# Editing a helical minibinder against a DNA-binding transcriptional regulator

The starting design was a 71-residue minibinder that rested its first and third helices against its target, a DNA-binding transcriptional regulator.

Target sequence: MGDYAKALGGKLRAIRQQQGLSLHGVEQKSGGRWKAVVVGSYERGDRAVTVQKLAELADFYGVPVAELLPEGRVPSGAEPATKVVINLERLQQLPAEKVGPLARYAATIQSQRGDYNGKVLSIRTEDLRSLAIIYDMTPGELTEQLIDWGVLPPEARPAREE

Starting design: SREEYIRSFKYMRKILKKILEKDPNDEKAKELLEIVELYLKKYENGEESPEAPKIINEAIEFFEEVDERNQ

A model of the two together, with the target as the first chain:
């Protein structure tokens, strides 16, 4: 329920840090428009960001609004996809009630590609996002779950810290 | 993090004291300052509280009200 706010907050923190700004630096550079305590609360996910405030923050940081949004939109296909390699042999060993949606999704992709002999299946980041919706998780949460199941290697974990 | 909350409470304390310099009779500012000083002491002593986000949000809303008055 609050996972979107935390994800959006993480994007805000990343952009601020990329520009070399402290929270007080944001307050100073904005002439007081953006109070340090307010931005800090947004970044922690403690305070919801309205669409209007998000647009204003994007303008302040000089980035498109899309840079501040967590992934969750229909894939555009414009960005290079990071591929994720699914261990199909491990998947078959897991209880169907836990992995059923993943197994059905993988079978659909295999059928579309005509690939019946794969011990692994490479899927795109867009596919992972679709699966995350089905599992009612963020893509990062699903990635951790798949690692715990042995379906993904630990190297698939994004370099993001929680 | 605990340190982020400490910095937030110190910032809020500073702002509340400035508000009271301009309006010593602002009862909401007095109330918030007492709460902020209590939680700052708790956090500096290694404690944490699930109420900290709520207190910070209340203070932010109050600061926005004060800013509107000054416009």

From helix 1, binder Y11 and M12 lay against target V37, while binder Y5 reached target R44 and D46. From helix 3, binder I60 covered target V37, V38 and R47, and binder N57 hydrogen-bonded to the target loop carrying D46 and R47. Binder E4, E64 and D67 formed salt bridges with target R13, R47 and K35, respectively.

All structures and outcomes here were computed, so they are plausible predictions that no measurement has verified. Each variant was built on and compared with the best design so far, called the template.

## I56S+E61Q

Both edits were in helix 3, where binder I56 grazed target V37, S41 and R44, and binder E61 just reached target R47. I56S+E61Q was predicted to be very unfavorable for binding. No reliable binding arrangement emerged. Serine may have removed useful hydrophobic bulk, but the two effects could not be separated.

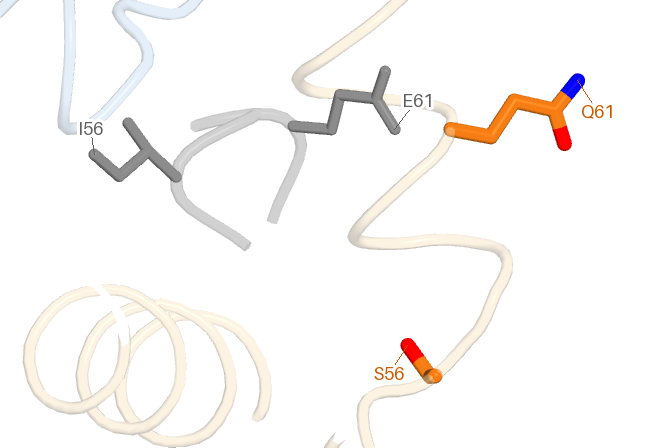
Close-up of I56S+E61Q with the template overlaid, using gray for old side chains, orange for new ones and blue for target residues, none of which is near enough to appear here. Here and below, any dashes link polar atoms that lie close in one sampled model; only those that persist from model to model count as bonds in the text.

## E4R+Y11F

In helix 1, binder E4 paired with target R13, while binder Y11 hydrogen-bonded to target E27 and leaned on it and V37. The predicted summary for E4R+Y11F: a large setback. The binder's placement became uncertain. Arginine could repel target R13, and phenylalanine lacks tyrosine's hydrogen-bonding hydroxyl, so either edit might have contributed.

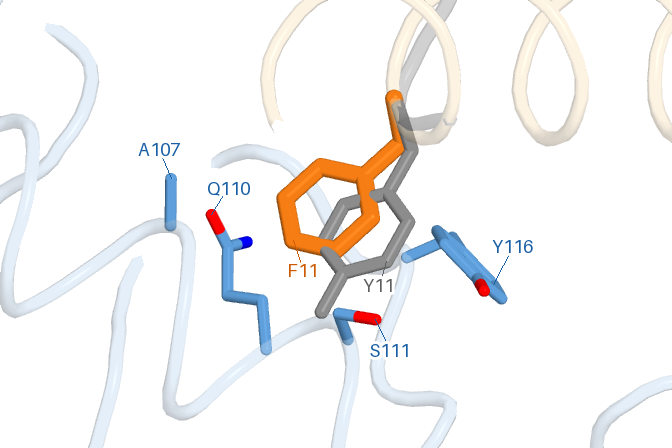
Y11F with the template overlaid, near target A107, Q110, S111 and Y116.

## K41E+N57E

Binder K41, in helix 2, had no consistent target contact, whereas binder N57 hydrogen-bonded to target R47 and the backbone of target D46. With K41E+N57E present, modelled binding appeared greatly diminished. The new contacts could not be trusted. A glutamate side chain normally cannot donate a hydrogen bond, which may matter beside that loop, although K41E was not tested separately.

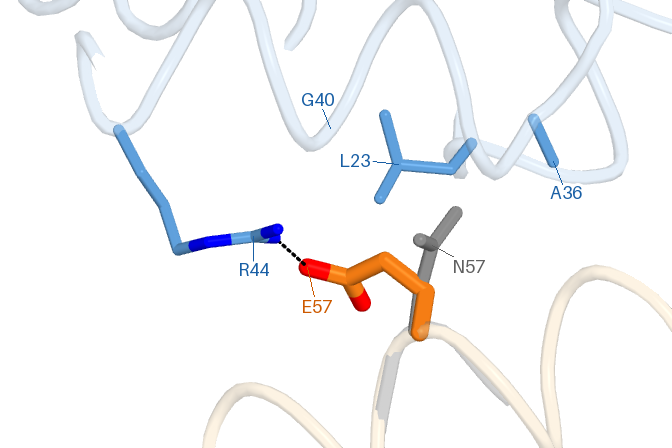
N57E with the template overlaid, near target L23, A36, G40 and R44.

## N57Q

This edit lengthened the binder side chain that gripped target D46 and R47 by one methylene, keeping its amide. N57Q made predicted binding much weaker. The complex no longer had a well-defined geometry, suggesting that hydrogen bonding to this loop depended on asparagine's shorter reach.

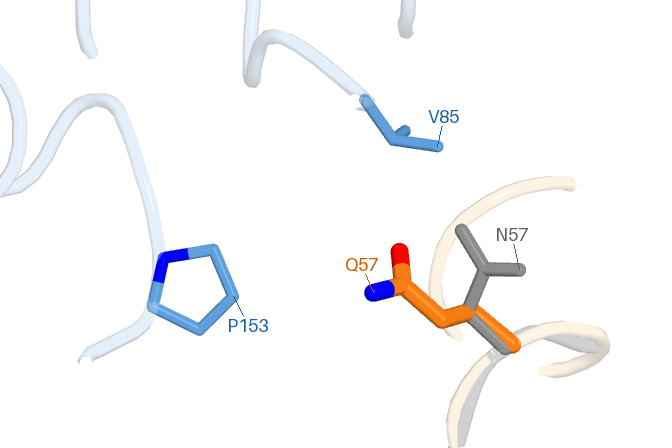
N57Q with the template overlaid, near target V85 and P153.

## Y11L

Binder Y11, which touched target E27 and V37, became a smaller, purely hydrophobic residue. Taken alone, the Y11L variant was expected to bind far less tightly than the template. It found no convincing position on the target. In this background, the tyrosine's contact with target E27 may have been an important anchor.

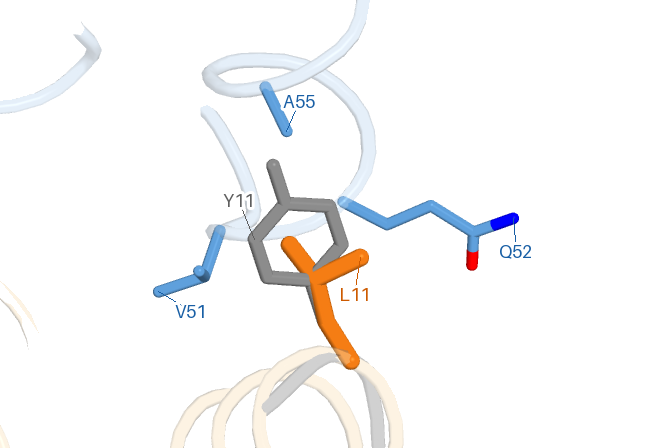
Y11L with the template overlaid, near target V51, Q52 and A55.

## Y11Q+E64Y

These edits replaced binder Y11, beside target E27 and V37, and binder E64, the helix 3 partner of target R47. Put simply, Y11Q+E64Y was predicted to make the binder stick much less tightly. No dependable interface remained. Losing a salt bridge along with the ring's packing could have loosened both helices.

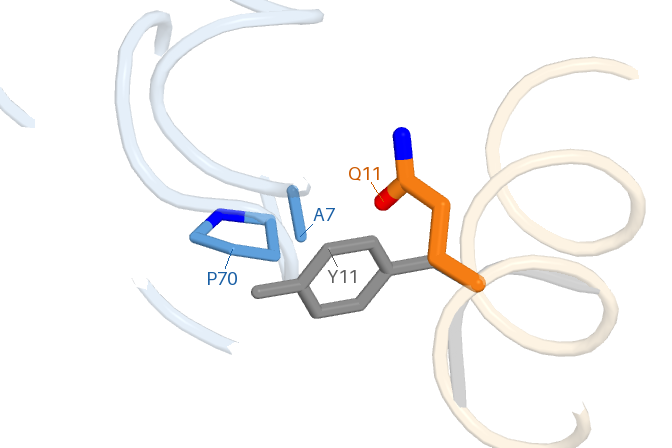
Y11Q with the template overlaid, near target A7 and P70.

## E4D+N57K+D67E

Binder E4 and D67 paired with target R13 and K35, and binder N57 held target D46 and R47. E4D+N57K+D67E was computed to be strongly unfavorable for binding. Where the binder sat was unclear. A lysine beside positively charged target R47 was a plausible cause, though the changes in acid length could also have mattered.

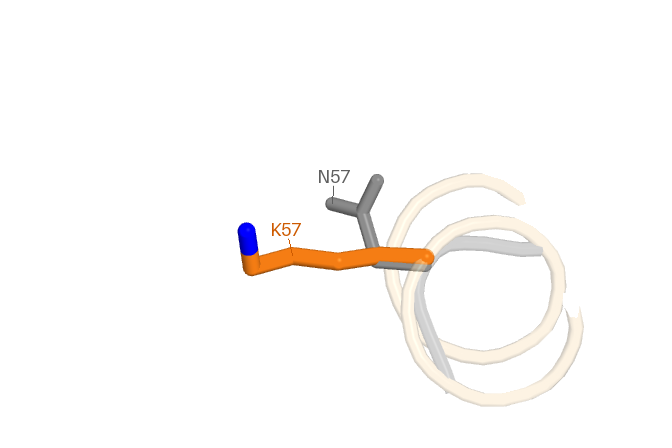
N57K with the template overlaid and no target residue near enough to draw.

## Y11K

Here a flexible, positive side chain replaced the binder tyrosine lying against target E27 and V37. In summary, Y11K was a major predicted setback. Lysine could in principle pair with target E27, but no credible complex formed. It may have covered target V37 poorly.

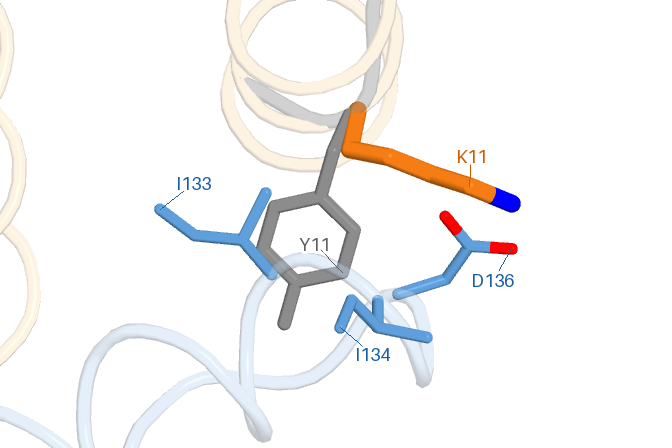
Y11K with the template overlaid, near target I133, I134 and D136.

## M12L

Binder M12, in helix 1, rested on target V37. In the presence of M12L, predicted binding appeared enhanced, and this variant replaced the starting design as the template. Leucine kept the V37 contact, while binder D67 lost its salt bridge to target K35. The contacts did not explain the gain, though a less flexible side chain may be easier to hold in place.

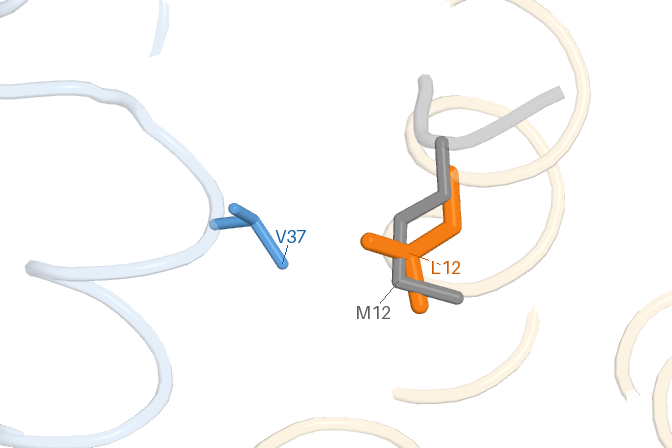
M12L beside target V37.

## Y5L+Y11D+I56S

Binder Y5 lay against target R44 and hydrogen-bonded to target D46. Binder Y11 met target E27 and V37, and binder I56 brushed target V37, S41 and R44. Y5L+Y11D+I56S made computed binding far weaker. The interface was unresolved, perhaps because so much nonpolar surface was removed and an acid was placed near target E27.

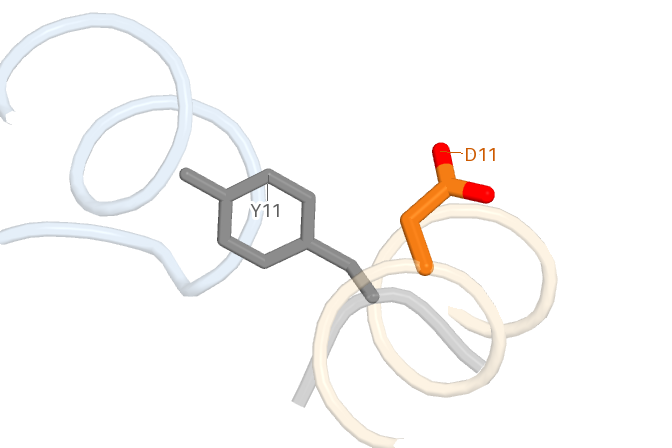
Y11D with the template overlaid and no target residue within drawing range.

## Y11W+I56F

These edits enlarged binder Y11, which contacted target E27 and V37, and binder I56, which skimmed target V37, S41 and R44. The Y11W+I56F variant was expected to bind much less tightly than the template. It lacked a trustworthy placement. Larger rings may have crowded the space around target V37.

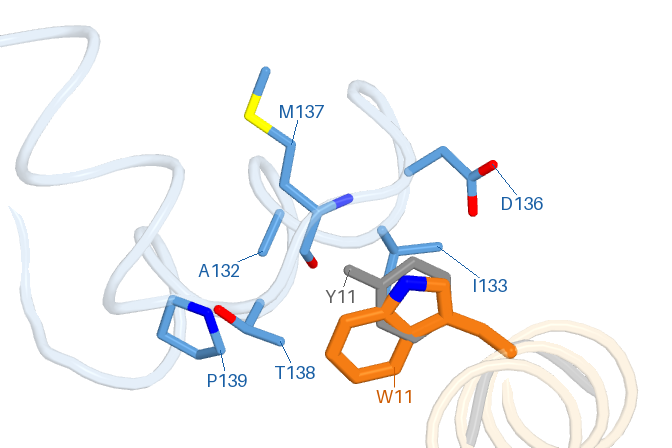
Y11W with the template overlaid, near target A132, I133, D136 and M137.

## R7Y

Binder R7, in helix 1, made no lasting contact with the target. Put simply, R7Y made the binder stick more tightly in the prediction, and it joined M12L in the template. The tyrosine settled against target A36, probably extending the nonpolar contact next to target V37.

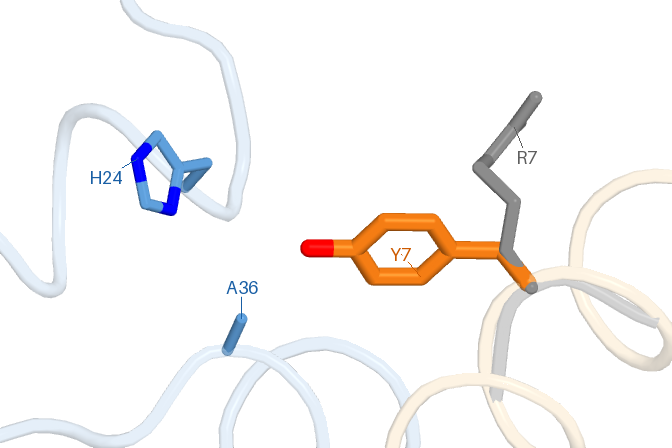
R7Y with target H24 and A36.

## Y11L+L12F

Binder Y11 now touched target A36 as well as E27 and V37, and binder L12 sat on target V37. Y11L+L12F was predicted to be highly unfavorable for binding. No contacts could be assigned with confidence. Losing the hydrogen bond to target E27, adding bulk beside target V37, or both could have been responsible.

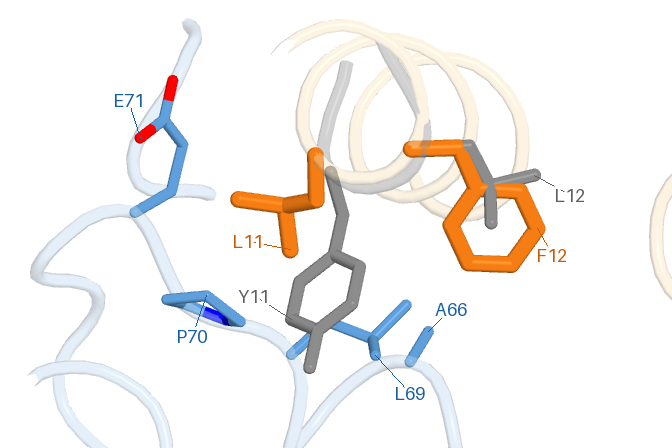
Y11L+L12F with the template overlaid, near target A66, L69, P70 and E71.

## F63I+V66I

Neither binder F63 nor V66, both in helix 3, touched the target consistently. The predicted summary for F63I+V66I: an improvement, and both edits were carried forward. Binder I63 lightly brushed target K35, binder I66 still had no steady contact, and binder D67 regained its salt bridge with target K35. The pair may have adjusted how the helix sat, but neither edit could be credited alone.

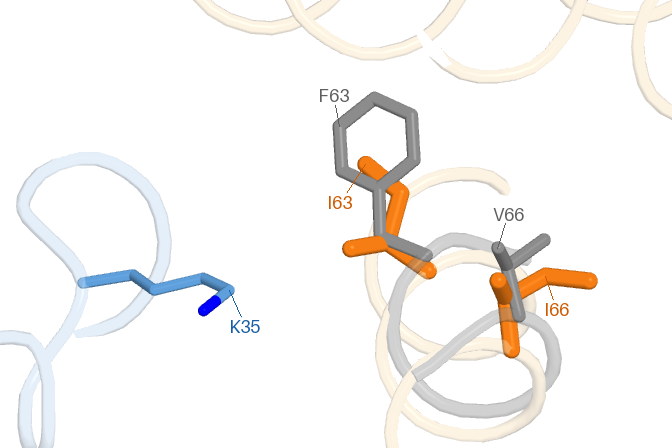
F63I+V66I with target K35.

## Y11L+E61N+D67E

Binder Y11 still hydrogen-bonded to target E27 and covered target A36 and V37. Binder E61 and D67 formed salt bridges with target R47 and K35. With Y11L+E61N+D67E present, modelled binding appeared enhanced, and all three edits entered the template.

Binder L11 kept the packing against target A36 and V37, binder N61 hydrogen-bonded to target R47, and binder E67 paired with target K35. Binder Y7 shifted from target A36 to L23. Y11L had fared badly twice, so its effect seemed to depend on context. The accompanying or inherited edits may have made the target E27 contact dispensable.

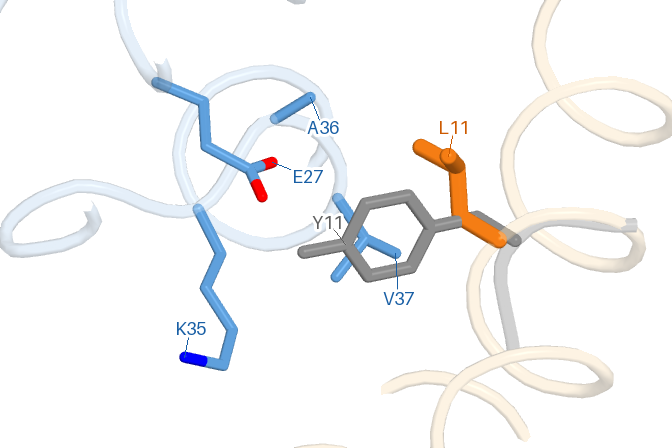
Y11L with target E27, K35, A36 and V37.

## P53N

Binder P53, in helix 3, rested against target D46. P53N made predicted binding weaker and was not kept. Asparagine still touched target D46, but binder Y5 lost its packing against target R44. Proline's rigidity may have helped position this end of the interface.

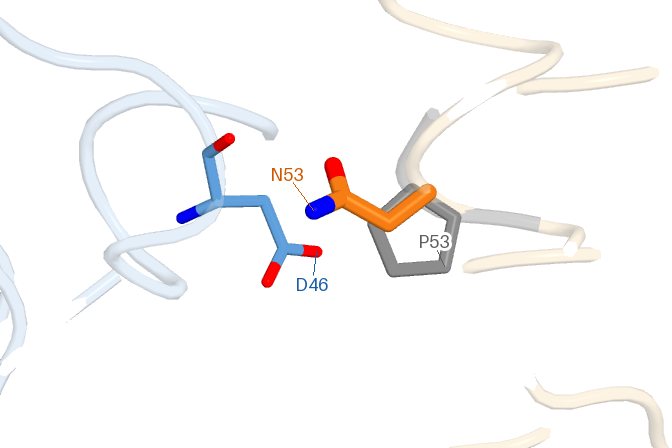
P53N beside target D46.

## L12F+N57D

Binder L12 contacted target V37, and binder N57 bonded to target R47 and the D46 backbone. The L12F+N57D variant was expected to bind far less tightly than the template, which stayed unchanged.

Binder F12 still met target V37. Binder D57 made a salt bridge and a backbone hydrogen bond with target R47, but no longer bonded to target D46. Binder Y7, L11 and I60 lost their packing against target L23, A36 and V37, respectively. Phenylalanine may have wedged the surfaces apart, and aspartate may have been a poor neighbor for acidic target D46.

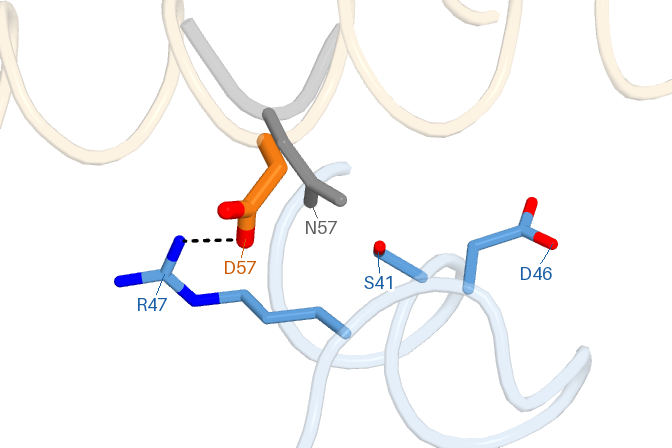
N57D with target S41, D46 and R47.

## The final design and what this target wants

The best design was R7Y+Y11L+M12L+E61N+F63I+V66I+D67E. It was predicted to bind far better than the start, with a confidently modelled interface.

Final sequence: SREEYIYSFKLLRKILKKILEKDPNDEKAKELLEIVELYLKKYENGEESPEAPKIINEAINFIEEIEERNQ

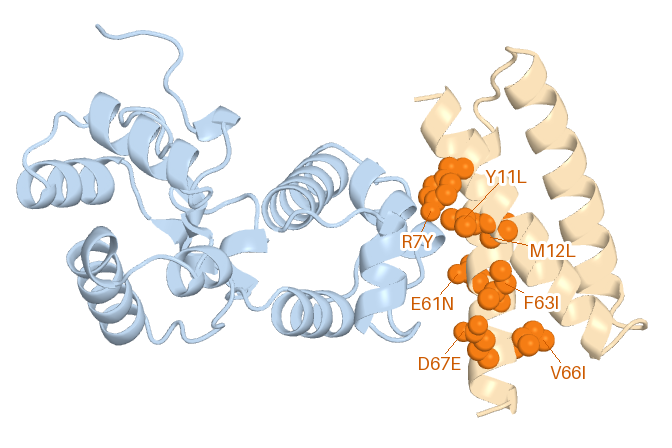
The whole final complex, with the target pale blue, the binder pale orange and side chains that differ from the start as orange spheres.

The predictions favored moderately sized hydrophobic side chains over target A36, V37 and V38, supplied by binder L11, L12 and I60. Binder Y7 extended the packing to target L23, and binder I15 lay against target K35. Leucine at binder position 11 was favored only alongside E61N+D67E, on a template already carrying F63I+V66I.

At the target's R44, D46 and R47, the predictions favored binder Y5, a rigid P53 and especially the short, neutral amide of N57, with N61 also bonding to target R47. Around these, acidic binder E4, E64 and E67 matched target R13, R47 and K35.

The predictions argued against replacing binder N57 or P53, or putting a charge at binder position 11. Phenylalanine at binder position 12, serine or phenylalanine at 56, and removal of the acids at 4 or 64 also looked risky, although those edits were only tested in combinations.